The surface this nanobody covers is mostly helical, with exposed hydrophobic side chains bordered by charged and polar ones and a loop at its edge. It belongs to a stress-response A/B barrel domain-containing protein from Tilletia. Every structure and binding outcome here is a computed prediction, and none comes from an experiment.

Target sequence: MSTSEVIHCVYLKYNSDVSAEQQADVFRQFYELKDACKSSSGEPYIAKIQCGSENTSTEGAGKGFDHAFVVTFSSAEDVKYYVDEDPKHDEFKKFVKPLLADAFIFDFKPTTPDSTSPSA

Starting nanobody: QVQLVESGGALVQPGGSLRLSCAASGFTSSTGIMSWYRQAPGKEREWVAAIVVGGNGTSYEDSVKGRFTISRDDARNTVYLQMNSLKPEDTAVYYCARIDLVDSKLATYWGQGTQVTVSS

Folding the sequences together gives this model.
Amino acid sequence: MSTSEVIHCVYLKYNSDVSAEQQADVFRQFYELKDACKSSSGEPYIAKIQCGSENTSTEGAGKGFDHAFVVTFSSAEDVKYYVDEDPKHDEFKKFVKPLLADAFIFDFKPTTPDSTSPSA
Amino acid sequence: QVQLVESGGALVQPGGSLRLSCAASGFTSSTGIMSWYRQAPGKEREWVAAIVVGGNGTSYEDSVKGRFTISRDDARNTVYLQMNSLKPEDTAVYYCARIDLVDSKLATYWGQGTQVTVSS
């Protein structure tokens, strides 16, 4: 696992009048970004997309979110391009935004917490 | 053949109002996203507002919130942009766009644009 990886977590909550078919369209189109998004050199750059359309947690803390997506990027530069420049991602955002009641996004670099060393 | 035709652009004084229309024809999908964009001289085209066709969702760029209202007439297959409290910085060519799913892929269609000029 590369220490430069960034995990981009996206949770979507749809407006109440968005049909199951429209939700499935968004779900499928988000997944398709793995193939559709290309870097400025024309190469795919998204390492992985994992998708969930049902919250299987029994803890009662899902806050009404409908879909979850976990996107793996190989570098922070790829995330910045995805967010700021990628025309396929931009088109997708514009398709989805009017359908959403809420969105939650959390990005992180995978880490393993451990004790602080004074000699480091 | 699909077509988007904008109309209603004009020269108006600051503080004035205009209503833009976008007539859509040839689209077979009963759902999609209709949007207004604008492009001022020397600037990149920017998104302004969007509405769900076949639903109730709307979304606005922050600088136009409270001044602009997007709406639609399904019987006429037409989307409107009501622009109130117009400012000189609203001067631009306004474009209508539609985002549909075509063969399970997003496709964006553009109109020709209509000129709005806000000047004393």

Residues are numbered sequentially along each chain, not by an antibody scheme. The binder's CDR3 lies across target Gln29, Glu91 and Phe95, CDR1 meets Phe95 and Pro98, and CDR2 reaches from Pro98 to Asp17. Each step mutates the template, meaning the best design so far, beginning with the starting nanobody.

Step 1 is I33G/S104R. In the binder, Ile33 of CDR1 rests on target Phe95 and Pro98, and Ser104 of CDR3 hydrogen-bonds through its backbone to target Gln29. The pair scores far below the template, and no reliable binding pose emerges. Glycine may leave a hydrophobic gap, or arginine may disturb CDR3, but the effects cannot be separated.

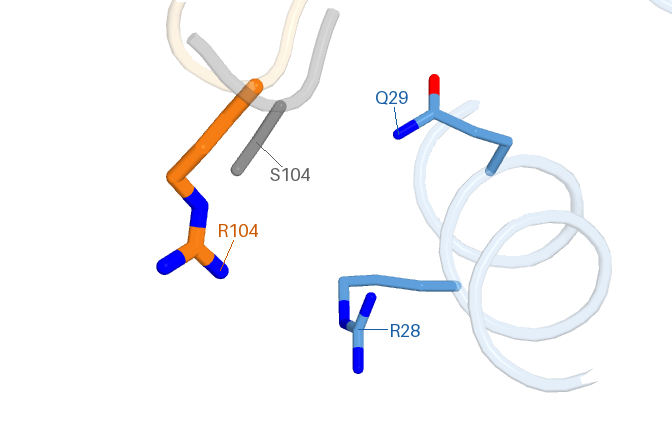
S104R laid onto the template's pose, with the old side chain gray, the new one orange, and target Arg28 and Gln29 blue. The close-ups each come from a single predicted structure, whose polar contacts are dashed; the description keeps to bonds found in a majority of the models.

Step 2, L106K, replaces a CDR3 leucine nestled among target Gln29, Glu91, Phe92 and Phe95. The calculation strongly disfavors it. The binder cannot be placed with confidence, probably because burying a charge beside the aromatic rings costs more than nearby Glu91 can repay.

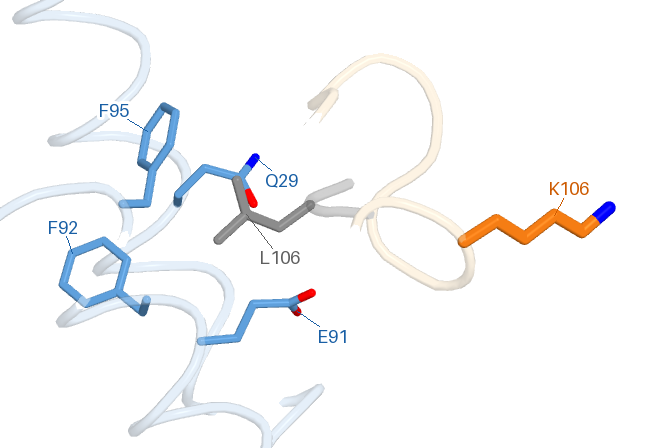
L106K on the template's pose, with target Gln29, Glu91, Phe92 and Phe95.

Step 3 makes I99N in CDR3, where the isoleucine lies against target Lys94 and Phe95. The mutation is predicted to diminish binding sharply and leaves the pose uncertain. A polar amide is likely a poor partner for the phenyl ring and the lysine's hydrocarbon stem.

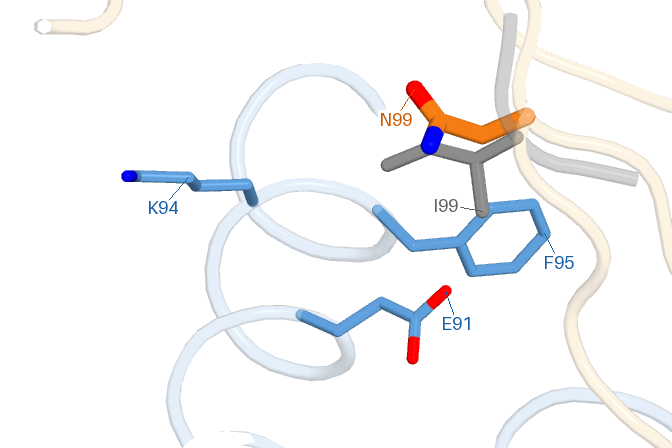
I99N beside target Glu91, Lys94 and Phe95.

Step 4, V52N/N56K, changes CDR2. Val52 touches target Pro98 and Leu99, while Asn56 hydrogen-bonds to target Asp17 through backbone and side chain. The variant falls far below the template, without a dependable pose. Lost hydrophobic contact or lost hydrogen-bond geometry could each be responsible, and a positive charge near Asp17 does not rescue the pair.

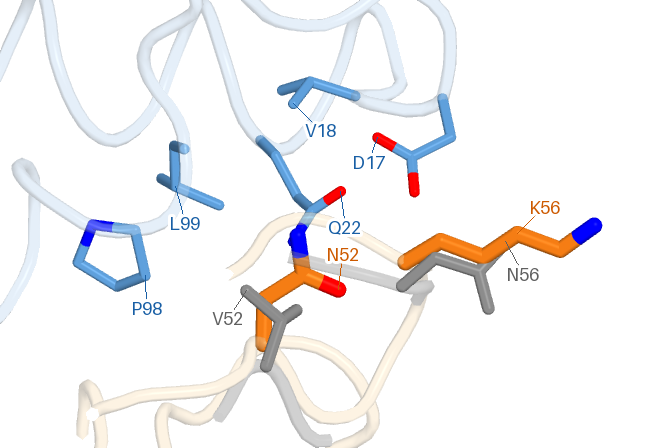
V52N/N56K with target Asp17, Gln22, Pro98 and Leu99.

Step 5 tries L106Q at the leucine that contacts target Gln29, Glu91, Phe92 and Phe95. It is heavily disfavored, and the complex is poorly defined. Since glutamine is neutral, the problem it shares with lysine appears to be the loss of leucine's branched, nonpolar surface.

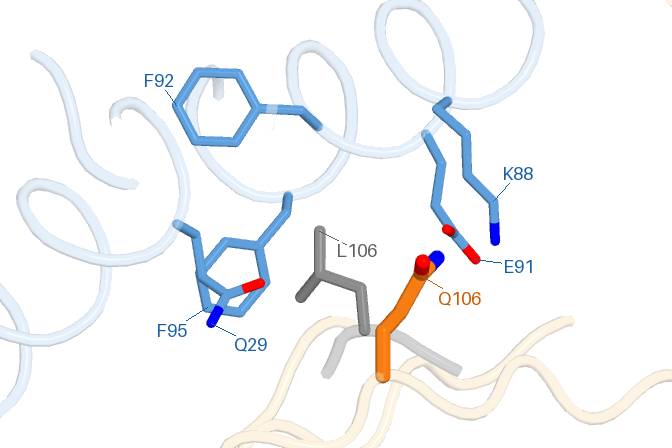
L106Q on the template's pose, with target Gln29, Glu91, Phe92 and Phe95.

Step 6 is A50M, at a CDR2 alanine whose methyl group meets target Pro98. Predicted binding drops steeply, and no clear arrangement is found. Methionine is also nonpolar, so its length is the likely difficulty in a spot where the proteins sit close together.

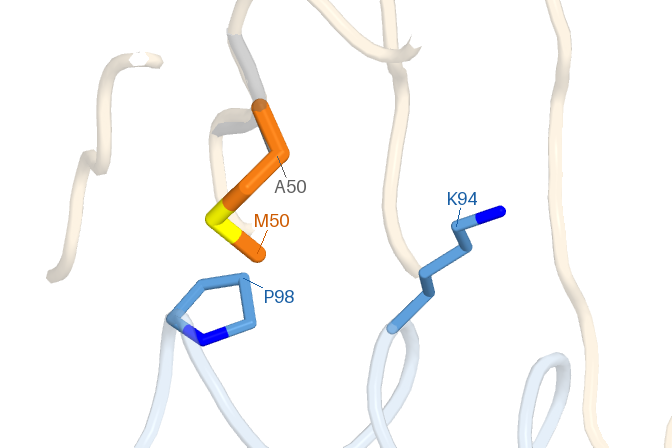
A50M on the template's pose, near target Lys94 and Pro98.

Step 7 introduces L101Y in CDR3, where the leucine lies between target Asp25, Gln29 and Phe95. Tyrosine scores far below leucine. With no trustworthy pose to inspect, either the bulky ring or its hydroxyl could be the cause.

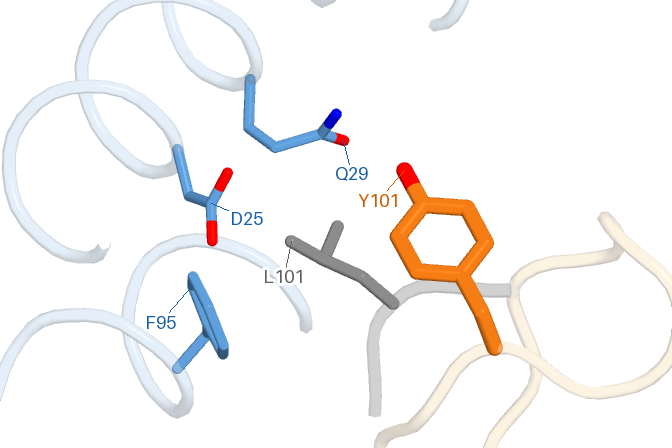
L101Y on the template's pose, with target Asp25, Gln29 and Phe95.

Step 8, L101F, alters the same contact with target Asp25, Gln29 and Phe95. The calculation disfavors it by a wide margin and again cannot settle on a pose. Omitting the hydroxyl does not solve the problem, which suggests that a large, flat ring fits badly here.

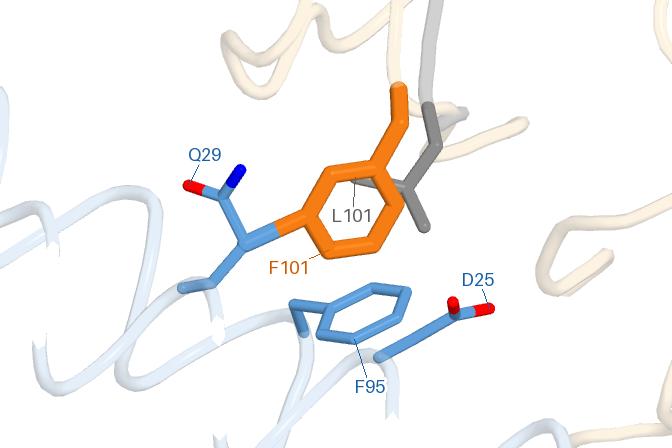
L101F among target Asp25, Gln29 and Phe95.

Step 9 makes T108K at a CDR3 threonine whose backbone and hydroxyl both hydrogen-bond to target Glu91. Binding is predicted to diminish greatly, and the new contacts cannot be read reliably. Although lysine complements the glutamate's charge, it probably cannot reproduce the short reach of the hydroxyl.

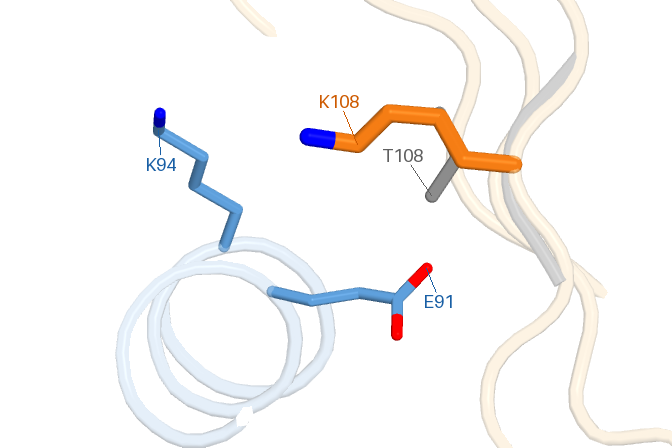
T108K on the template's pose, beside target Glu91 and Lys94.

Step 10 combines L106K/T108R, replacing the leucine beside target Phe92 and Phe95 and the threonine bonded to Glu91. The variant scores far below the template and has no convincing pose. This agrees with L106K alone, so it says little about the arginine itself.

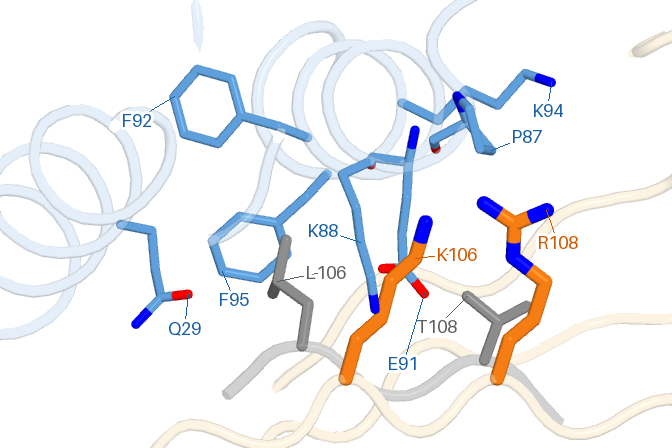
L106K/T108R on the template's pose, with target Gln29, Glu91, Phe92, Lys94 and Phe95.

Step 11, G57D, adds a side chain to a CDR2 glycine that only grazes target Asn15 and Pro98. It is strongly disfavored, with the binder's placement left in doubt. Such light contacts do not explain the loss, though repulsion from target Asp17 or strain in the binder's loop might.

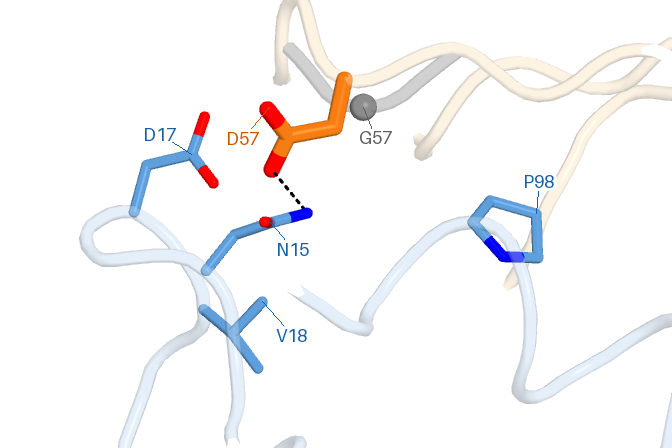
G57D near target Asn15, Asp17, Val18 and Pro98.

Step 12 is A107H, at a CDR3 alanine in marginal contact with target Glu91. It scores above the template and is carried forward. Histidine also just brushes Glu91, so the contacts offer no explanation for the gain.

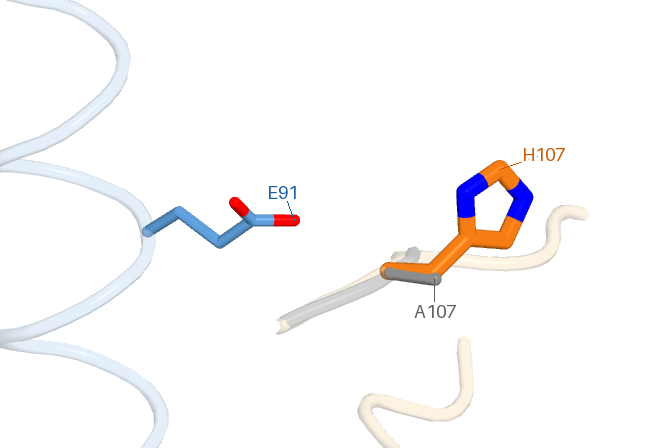
A107H beside target Glu91.

Step 13 places V52F in the template that now carries His107. The valine sits against target Pro98 and Leu99. The mutation is predicted to diminish binding severely, and no credible pose results. As with methionine at binder position 50, the larger side chain may crowd the surface around Pro98.

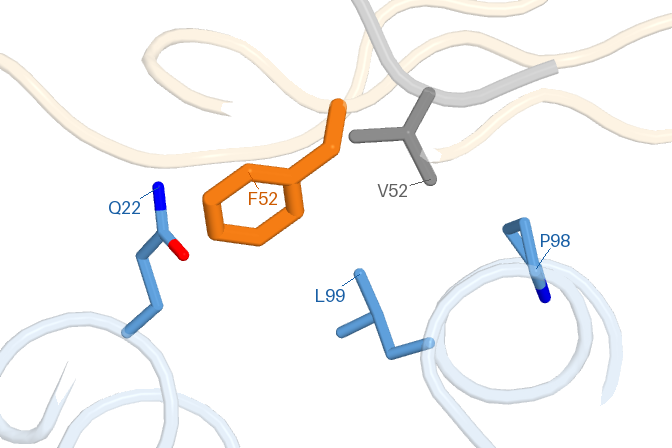
V52F with target Gln22, Pro98 and Leu99.

Step 14 is G57P/I99V. In this template, binder Gly57 skims target Asn15, Asp17 and Pro98, and Ile99 presses on Lys94 and Phe95. The calculation strongly disfavors the pair and leaves its contacts unresolved. Proline may distort CDR2 and valine may underfill the isoleucine's space, but neither is tested alone.

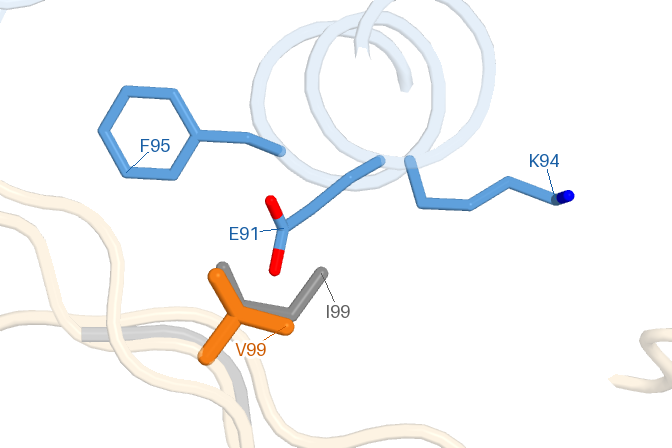
I99V on the template's pose, with target Glu91, Lys94 and Phe95.

Step 15, L106F, puts an aromatic ring where leucine touches target Gln29, Glu91, Phe92 and Phe95. It scores below the template, a milder loss than with lysine or glutamine. Phenylalanine keeps contact with Glu91, Phe92 and Phe95 but leaves Gln29, and binder Thr108 loses its hydrogen bonds to Glu91. The ring seems to suit the hydrophobic patch while displacing the neighboring part of CDR3.

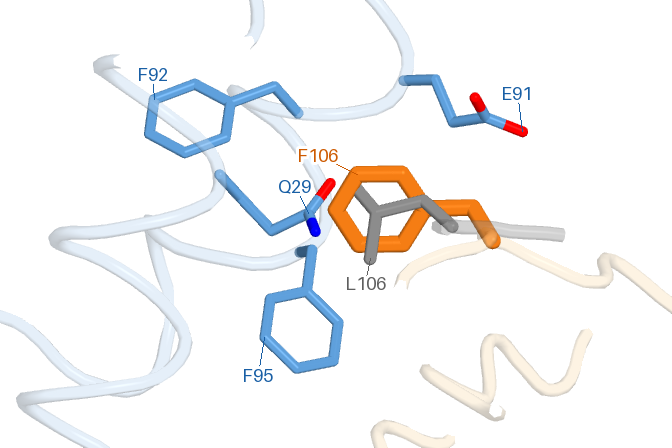
L106F among target Gln29, Glu91, Phe92 and Phe95.

Step 16 makes I33V, shortening a CDR1 side chain that in the current template touches target Phe95, Pro98 and Leu99. The calculation favors it, and Val33 joins His107 in the template. Valine retains Phe95 and Pro98 while giving up Leu99, so added contact is not the reason. Perhaps the smaller branched residue seats more comfortably.

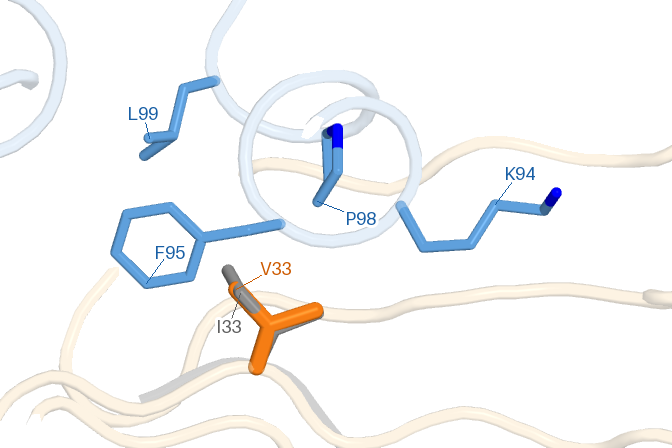
I33V with target Lys94, Phe95, Pro98 and Leu99.

Step 17, I99W, enlarges the CDR3 residue lying on target Lys94 and Phe95. The variant scores far below the template. Tryptophan still touches both residues, but binder Leu106 parts from target Phe92, and Thr108 loses its backbone hydrogen bond to Glu91. The indole probably wedges the rest of the loop out of position.

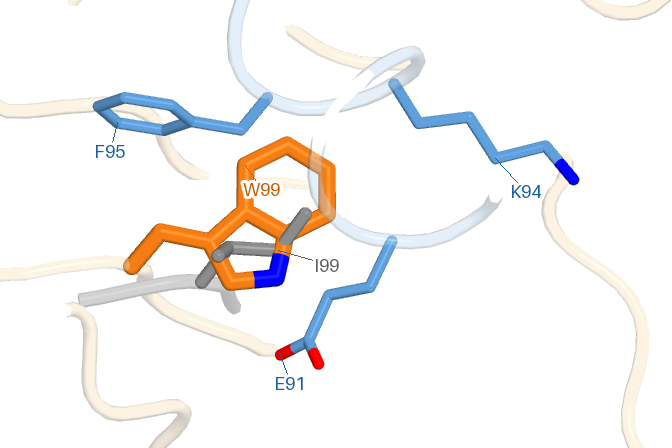
I99W beside target Glu91, Lys94 and Phe95.

Step 18 is S59R/L101I. In the template, Ser59 of CDR2 touches target Lys97 and Pro98, and Leu101 touches Asp25 and Gln29. The pair is predicted to boost binding, and both mutations are kept. Arg59 preserves the serine's contacts and adds hydrogen bonds to the backbone of target Lys97 and Leu100, while Ile101 reaches Phe95 as well as Asp25 and Gln29. Elsewhere, binder Leu106 gains a backbone hydrogen bond to Gln29, and framework Trp47 loses contact with Lys97. Arginine plausibly satisfies exposed carbonyls at the end of the target helix, and isoleucine may fit its site more closely, but neither can take the credit alone.

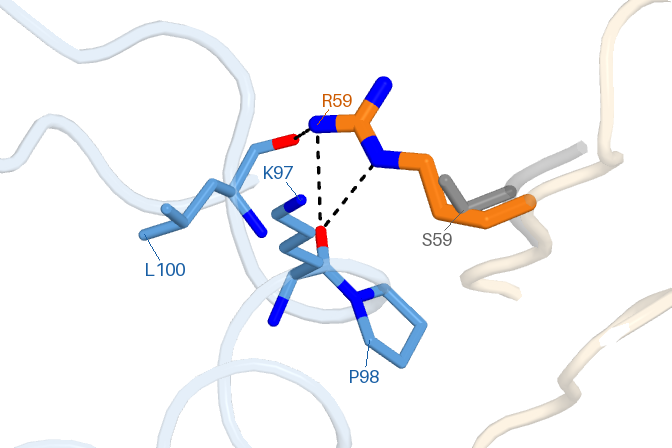
S59R with target Lys97, Pro98 and Leu100.

The best design of the series carries I33V/S59R/L101I/A107H. It scores far above the starting nanobody, and its interface is predicted with confidence.

Final sequence: QVQLVESGGALVQPGGSLRLSCAASGFTSSTGVMSWYRQAPGKEREWVAAIVVGGNGTRYEDSVKGRFTISRDDARNTVYLQMNSLKPEDTAVYYCARIDIVDSKLHTYWGQGTQVTVSS

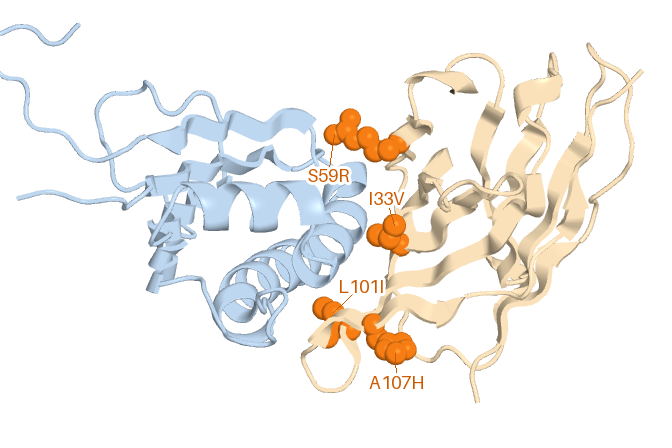
The whole final complex, with the target pale blue, the binder pale orange and the side chains that differ from the start as orange spheres.

On this target, the predictions favor compact aliphatic side chains over the patch formed by Phe92, Phe95, Pro98 and Leu99. In the binder's CDR3, that means leucine at 106, isoleucine at 99, and isoleucine or leucine at 101, all gathered around target Phe95. Valines at binder positions 33 and 52 cover Pro98, with a small alanine preferred at 50.

Around that core, they favor well-placed hydrogen bonds: binder Thr108 to target Glu91, Asn56 to Asp17, and the backbone at 104 and 106 to Gln29. Binder Arg59, which reaches the target backbone, is favored in combination with Ile101. Histidine is preferred to alanine at 107 for no evident structural reason, and glycine remains the safest choice at 57.

The changes to avoid, by these calculations, are polar residues at binder positions 99 and 106, aromatic rings at 52, 99, 101 and 106, and a long side chain at 50. Trading a short hydrogen-bonding residue for a long, positively charged one is also disfavored at 108, even with a target glutamate directly opposite.